Designing a minibinder for a MarR family transcriptional regulator

Target, a MarR family transcriptional regulator: MAAEPKARTAPAAPEAPPSPSPSPEPALARVQALPSWLLNRASARGRRLVTEALARDGMRMAHHAVLSAVADLGPVAQAELGRTTGFDPKDMVGLLNDLQAQDLVSRAPDPADRRKNAITITPAGRRRLAKLAELGDEANEALLAPLTPAERTLFVALLTRVVEGDD

Starting binder: MSADEQAEELLERLKALLAELEKHGPNAKWATYTIKQIMKGMKNFSAEEKIMVLEVAIEVAKSALKKAEKGKSDSSSIAAFYRD

This is the structural model for those sequences.
Amino acid sequence: MAAEPKARTAPAAPEAPPSPSPSPEPALARVQALPSWLLNRASARGRRLVTEALARDGMRMAHHAVLSAVADLGPVAQAELGRTTGFDPKDMVGLLNDLQAQDLVSRAPDPADRRKNAITITPAGRRRLAKLAELGDEANEALLAPLTPAERTLFVALLTRVVEGDD
Amino acid sequence: MSADEQAEELLERLKALLAELEKHGPNAKWATYTIKQIMKGMKNFSAEEKIMVLEVAIEVAKSALKKAEKGKSDSSSIAAFYRD
Repeated sequence: MAAEPKARTAPAAPEAPPSPSPSPEPALARVQALPSWLLNRASARGRRLVTEALARDGMRMAHHAVLSAVADLGPVAQAELGRTTGFDPKDMVGLLNDLQAQDLVSRAPDPADRRKNAITITPAGRRRLAKLAELGDEANEALLAPLTPAERTLFVALLTRVVEGDD
Repeated sequence: MSADEQAEELLERLKALLAELEKHGPNAKWATYTIKQIMKGMKNFSAEEKIMVLEVAIEVAKSALKKAEKGKSDSSSIAAFYRD
């Protein structure tokens, strides 16, 4: 009657003939070549390039993201901005305060519920957003510079398919 | 069929899918924009290059349309990009 944990413990002792040694593939290099790892590296490079480009205009990525969302959704309640962007309420308050202080957004009572404020992009906000879009385009041109125009278009299409793929 | 004819046929198929996708409004906003940008980007490509891109774009449009018909939103969280 064998009561013992078979080598369920770390395989301290094989019960069968020794297995052949694993292939001498470089394990770290294999991990670094995985598509998921490559995507992470590409994302990090892209984020760095965009951050640097926006910083040349004194803008941070979070503020640019919120300003873009206000441009698309406004007039919009702050809670709806939070749900759409994923920023928590405390961060959203700070980001909107910073944008309002620069006259890039404005707040006014929501016509549908006067206890709430609706956030709207200002004319100065739209001008700033157009400039930031140019900087973002420049950063993404630099990211994709190793690719030909046809390769860039195909790359974006393939990435889109991966991002939007069926579950 | 020549490459030019094949590319034109694929383009017409993509345009039809895009028209269907546009009927779903906000649920397909990002996918609609993305497919339109792909179509702009290939304007001056060779027929062979267009075929490659169009075959992928059609699959993107089909997937987006399937999601839109189920009522799924195509929006994504901007804040998640920051968490890395």

All structures and outcomes here are computed predictions, not experimental measurements.

1. Q: How does Lys66His/Tyr82Pro compare with the starting binder? A: It underperforms in silico, with no reliable placement on the target. Lys66, in binder helix 3, had formed a salt bridge with target Asp166. Tyr82, in helix 4, had hydrogen-bonded to the backbone of target Met61 and rested against Met61, Ala62 and Phe87. Histidine is mostly uncharged and proline can disrupt a helix, so either replacement could be responsible.

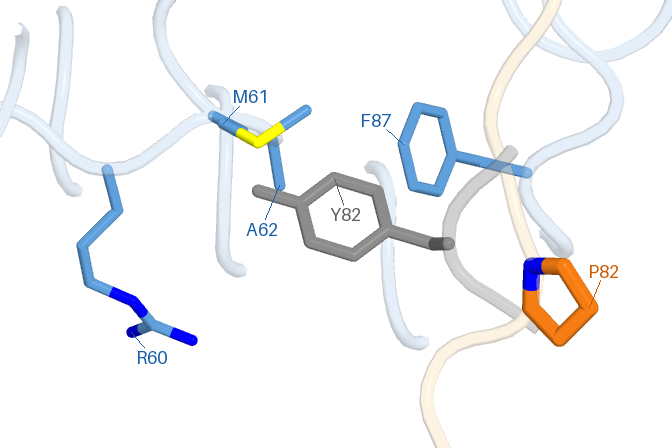
Tyr82Pro is laid onto the earlier design's pose near target Met61, Ala62 and Phe87, with the old side chain gray, the new one orange and target residues blue. Each close-up shows one of several predicted models, with close polar atoms joined by dashes; the text goes by what most predictions agree on, which may be fewer bonds.

2. Q: What does Thr34Val do in binder helix 2? A: It is predicted to be tolerated, and the starting binder remains the current lead. Both side chains lie against target Thr160. They have similar shapes, which suggests that this contact does not need the threonine hydroxyl.

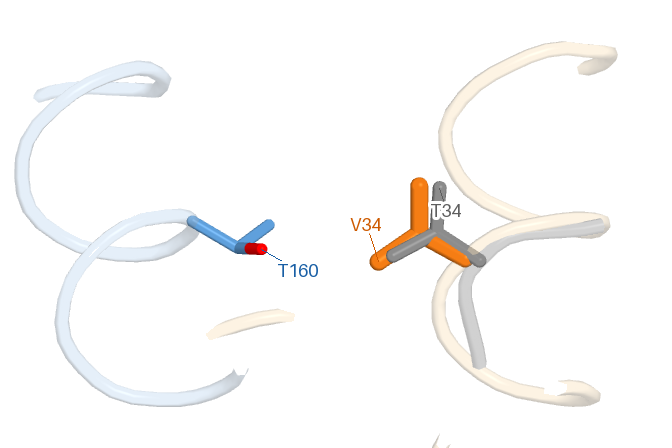
Thr34Val is shown beside target Thr160.

3. Q: How does Val60Asp in helix 3 fare? A: Predicted binding is weaker, and the variant is dropped. Binder Val60 had nestled against target Thr160 and Arg161, whereas the aspartate variant finds no dependable pose. Even near an arginine, burying a charge probably costs more than it returns.

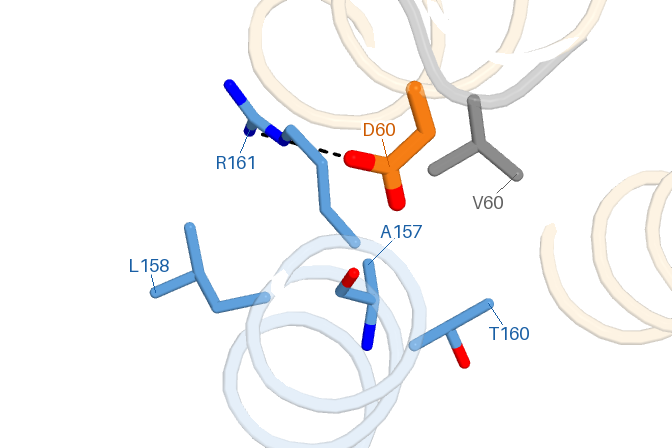
Val60Asp is shown with target Ala157, Leu158, Thr160 and Arg161.

4. Q: What follows from Trp30Tyr/Phe81Leu? A: The variant is a poorer predicted binder and is set aside. Trp30, in binder helix 2, had covered target Thr160 and Glu164, while Phe81, in helix 4, had met target Arg47 and Met61. Both side chains shrink, but the resulting pose is too uncertain to show which change matters.

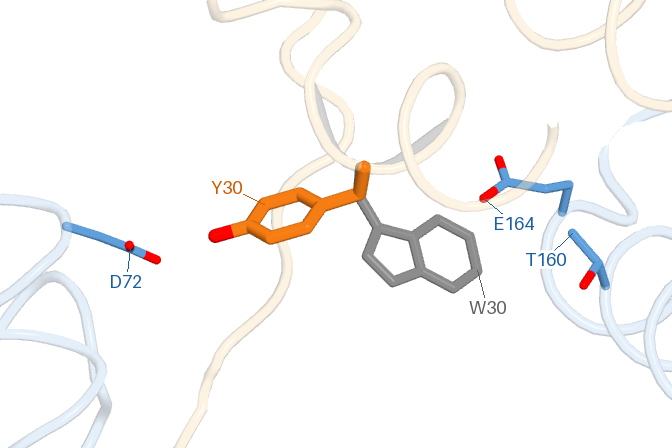
Trp30Tyr is shown with target Asp72, Thr160 and Glu164.

5. Q: Where does Glu59Arg/Ser63Ala/Tyr82His leave the design? A: It is predicted to bind more weakly, so the current lead stands. In binder helix 3, Glu59 had lain against target Arg161, and Ser63 had hydrogen-bonded to target Asp166 and the Glu164 backbone. No convincing complex emerges for the variant. Repulsion between arginines, the lost hydroxyl or a more polar ring beside target Met61 could each contribute.

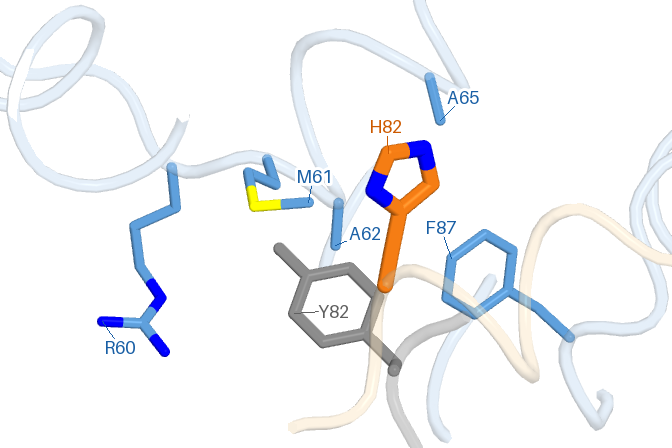
Tyr82His is shown with target Met61, Ala62, Ala65 and Phe87.

6. Q: What is the effect of Met52Pro in helix 3? A: It outperforms the starting binder in silico and becomes the current lead. Methionine and proline alike only graze target Leu154. Elsewhere, the backbone of binder Gly41 gains a hydrogen bond to target Thr153, while Trp30 loses contact with target Thr160 and Ser63 loses its bond to the Glu164 backbone. The binder may settle differently, but these contacts do not clearly explain the gain.

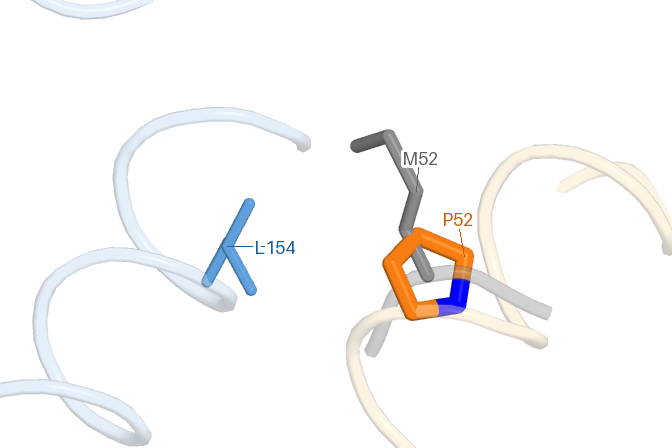
Met52Pro is shown beside target Leu154.

7. Q: How does Lys29Glu/Glu49Lys/Pro52Glu perform? A: Predicted binding is far weaker, and the variant is discarded. Binder Lys29, Glu49 and Pro52 had only brushed target Asp72, Ala150 and Leu154, respectively, yet the complex is now unresolved. Glu29 might repel Asp72, and a charge may suit Leu154 poorly, but the three effects cannot be separated.

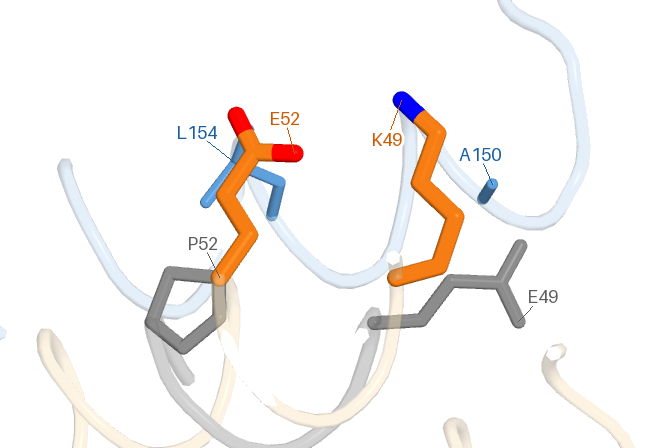
Glu49Lys and Pro52Glu are shown with target Ala150 and Leu154.

8. Q: What happens with Phe45Ile/Pro52Met? A: Predicted binding is about the same, and the current lead is kept. In the binder loop after helix 2, Ile45 retains phenylalanine's contacts with target Pro149 and Ala150 but not Thr153. Met52 again skims target Leu154. A smaller nonpolar residue seems adequate at 45, and proline appears dispensable in this combination.

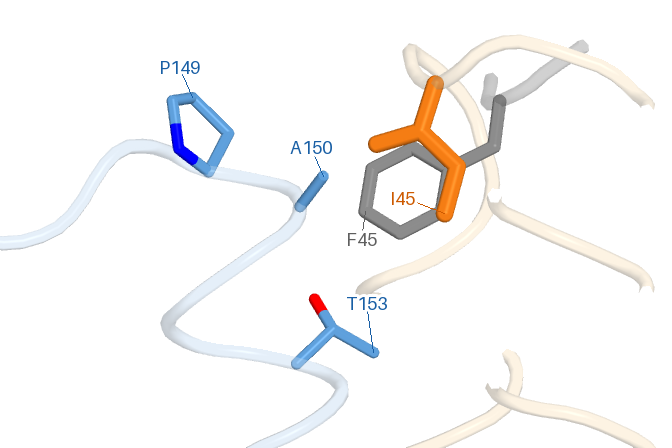
Phe45Ile is shown with target Pro149, Ala150 and Thr153.

9. Q: What does Phe81Gly do in helix 4? A: It is predicted to be damaging and is not kept. Binder Phe81 had leaned on target Arg47 and Met61, with its backbone hydrogen-bonded to Arg47. Glycine retains just a faint contact with Arg47. Besides removing the ring, it may loosen this short helix by making the backbone more flexible.

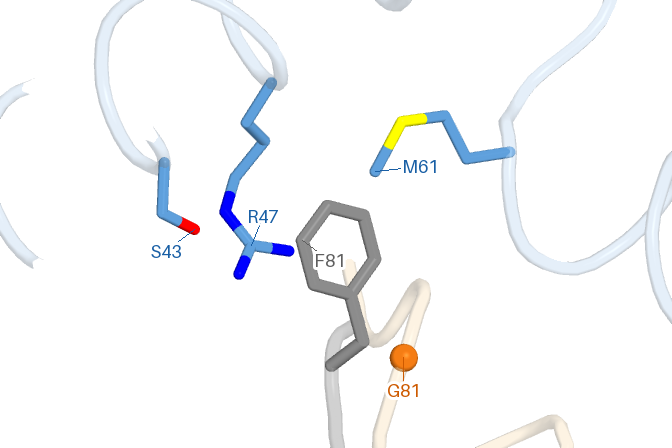
Phe81Gly is shown with target Ser43, Arg47 and Met61.

10. Q: How does Gly41Asp/Ser75Gly compare? A: The pair is predicted to be advantageous and becomes the current lead. In binder helix 2, Gly41's backbone hydrogen bond to target Thr153 gives way to a marginal contact from aspartate. Loop position 75 has no persistent contact before or after. Binder Trp30 regains target Thr160, which may help, though neither replacement can be credited alone.

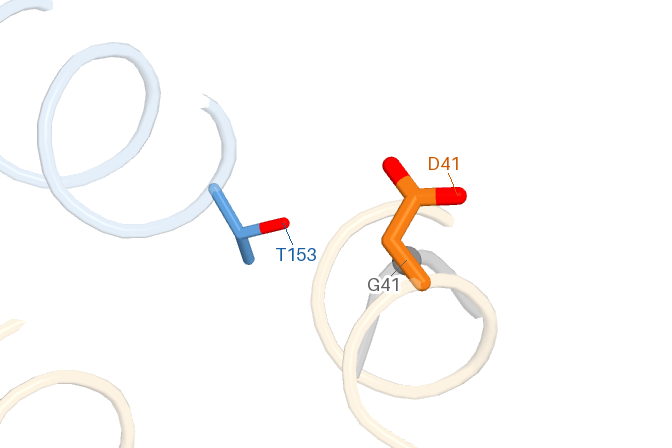
Gly41Asp is shown beside target Thr153.

11. Q: What comes of Thr34Arg/Phe45Lys? A: The variant underperforms badly in silico and is rejected. Binder Thr34 had sat against target Thr160, and Phe45 against Pro149, Ala150 and Thr153. Now no trustworthy pose is found. Since valine and isoleucine, respectively, are tolerated here, long charged side chains probably fit one or both sites poorly.

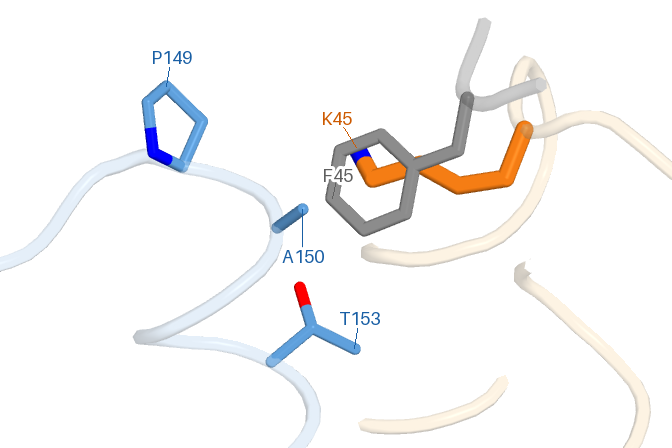
Phe45Lys is shown with target Pro149, Ala150 and Thr153.

12. Q: What does Ser63Leu change in helix 3? A: Predicted binding is essentially unchanged, so serine stays. A hydrogen bond to the backbone of target Glu164 is exchanged for nonpolar contact with the same residue. Either interaction seems to serve.

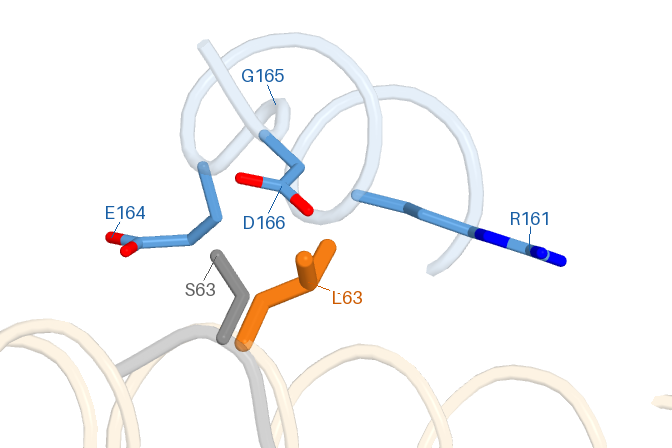
Ser63Leu is shown with target Arg161, Glu164, Gly165 and Asp166.

13. Q: How does Phe81Val/Tyr82Val/Arg83Asn fare? A: It is predicted to be tolerated but does not displace the current lead. Binder Val81 loses the contacts with target Arg47 and Met61. Val82 keeps target Met61 and Ala62 and trades Ala65 for Phe87. At loop position 83, a hydrogen bond to the target Gly86 backbone gives way to a light touch on Phe87. Neither ring is essential in this combination, so the Phe81Gly penalty may owe more to flexibility than to lost contact.

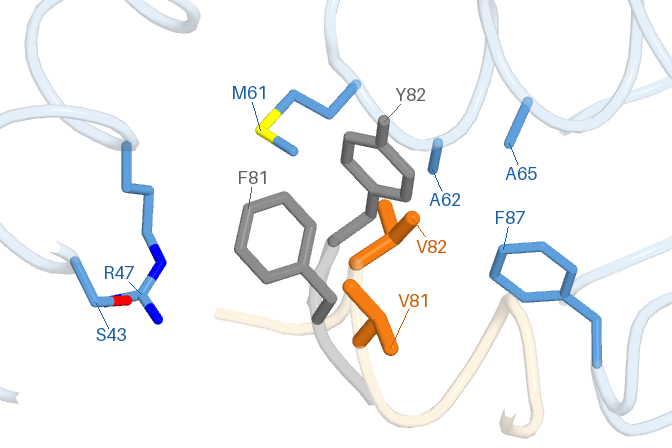
Tyr82Val and Phe81Val are shown with target Arg47, Met61, Ala62 and Phe87.

14. Q: What is the result of Trp30Phe/Met42Ile/Val53Ile? A: The variant is predicted to bind more tightly and becomes the current lead. Binder Phe30 still covers target Thr160 and Glu164, Ile42 in helix 2 still grazes Thr153, and Ile53 in helix 3 still meets Thr153 and Leu154. Target Thr153 loses binder Phe45 but gains contact with Ile38 and Asp41, including a hydrogen bond from the latter. A closer fit around this threonine may explain the gain, although no replacement is tested alone.

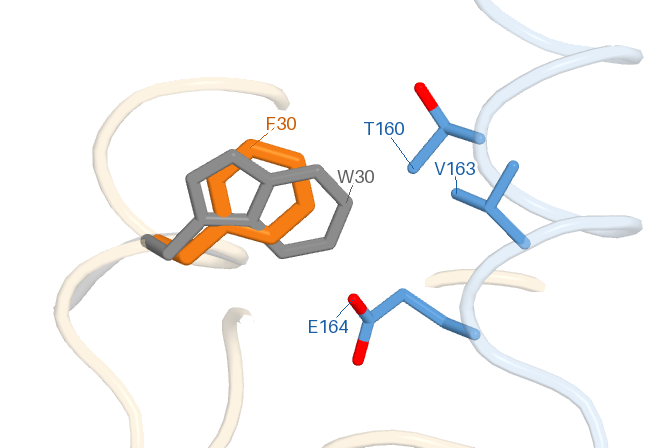
Trp30Phe is shown with target Thr160, Val163 and Glu164.

15. Q: How does Asp41Ile/Glu49Asn/Ile78Val perform? A: It is a much poorer predicted binder, with no credible docking, and is dropped. Binder Asp41 had hydrogen-bonded to target Thr153, and Glu49 had rested on Ala150. Ile78, in helix 4, had contacted target Ala65 and Thr85 and paired with the Thr85 backbone. Losing the polar group at 41 or shortening the other side chains could be responsible.

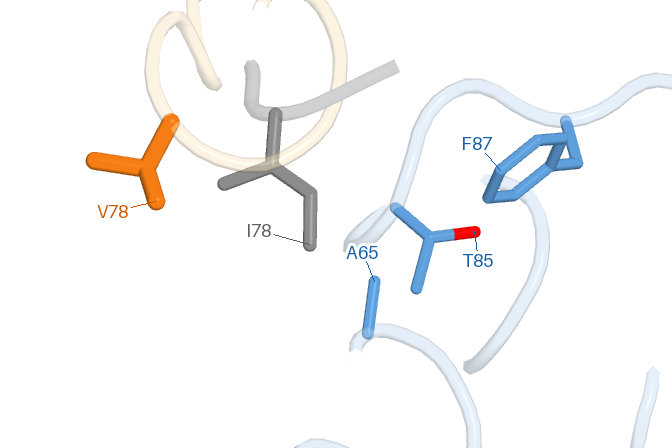
Ile78Val is shown with target Ala65, Thr85 and Phe87.

The best design is variant 14, which carries Trp30Phe/Gly41Asp/Met42Ile/Met52Pro/Val53Ile/Ser75Gly. It far outperforms the starting binder in silico, and its interface is predicted with confidence.

Final binder: MSADEQAEELLERLKALLAELEKHGPNAKFATYTIKQIMKDIKNFSAEEKIPILEVAIEVAKSALKKAEKGKSDGSSIAAFYRD

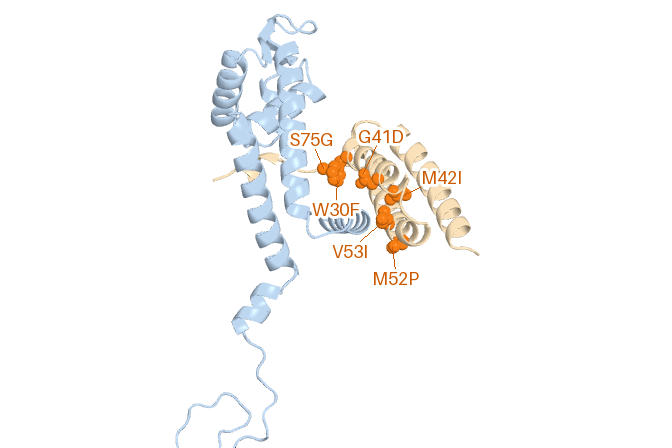
The final complex shows the target in pale blue and the binder in pale orange, with side chains that differ from the start as orange spheres.

The predictions favor a largely nonpolar face on binder helices 2 and 3 against the target helix from Pro149 to Glu164. It comprises Phe30, threonine or valine at 34, Ile38, phenylalanine or isoleucine at loop position 45, Ile53, Val56 and Val60. Polar residues complete it, with Asp41 hydrogen-bonding to target Thr153, Glu59 beside Arg161 and Lys67 forming a salt bridge with Glu164. Position 63 accepts serine or leucine.

At the second patch, binder residues 77 to 79 hydrogen-bond to the backbone of target Thr85, while Ile78, Phe81 and Tyr82 between them cover target Arg47, Met61, Ala62, Ala65 and Phe87. The predictions allow valines at 81 and 82, at least alongside Asn83.

The clearest replacements to avoid are aspartate at binder position 60 and glycine at 81. Long charged residues at 34 and 45, charge reversals at 29, 49 and 59, proline or histidine at 82 and isoleucine at 41 are also suspect, though each underperforms in silico only in combination with other changes.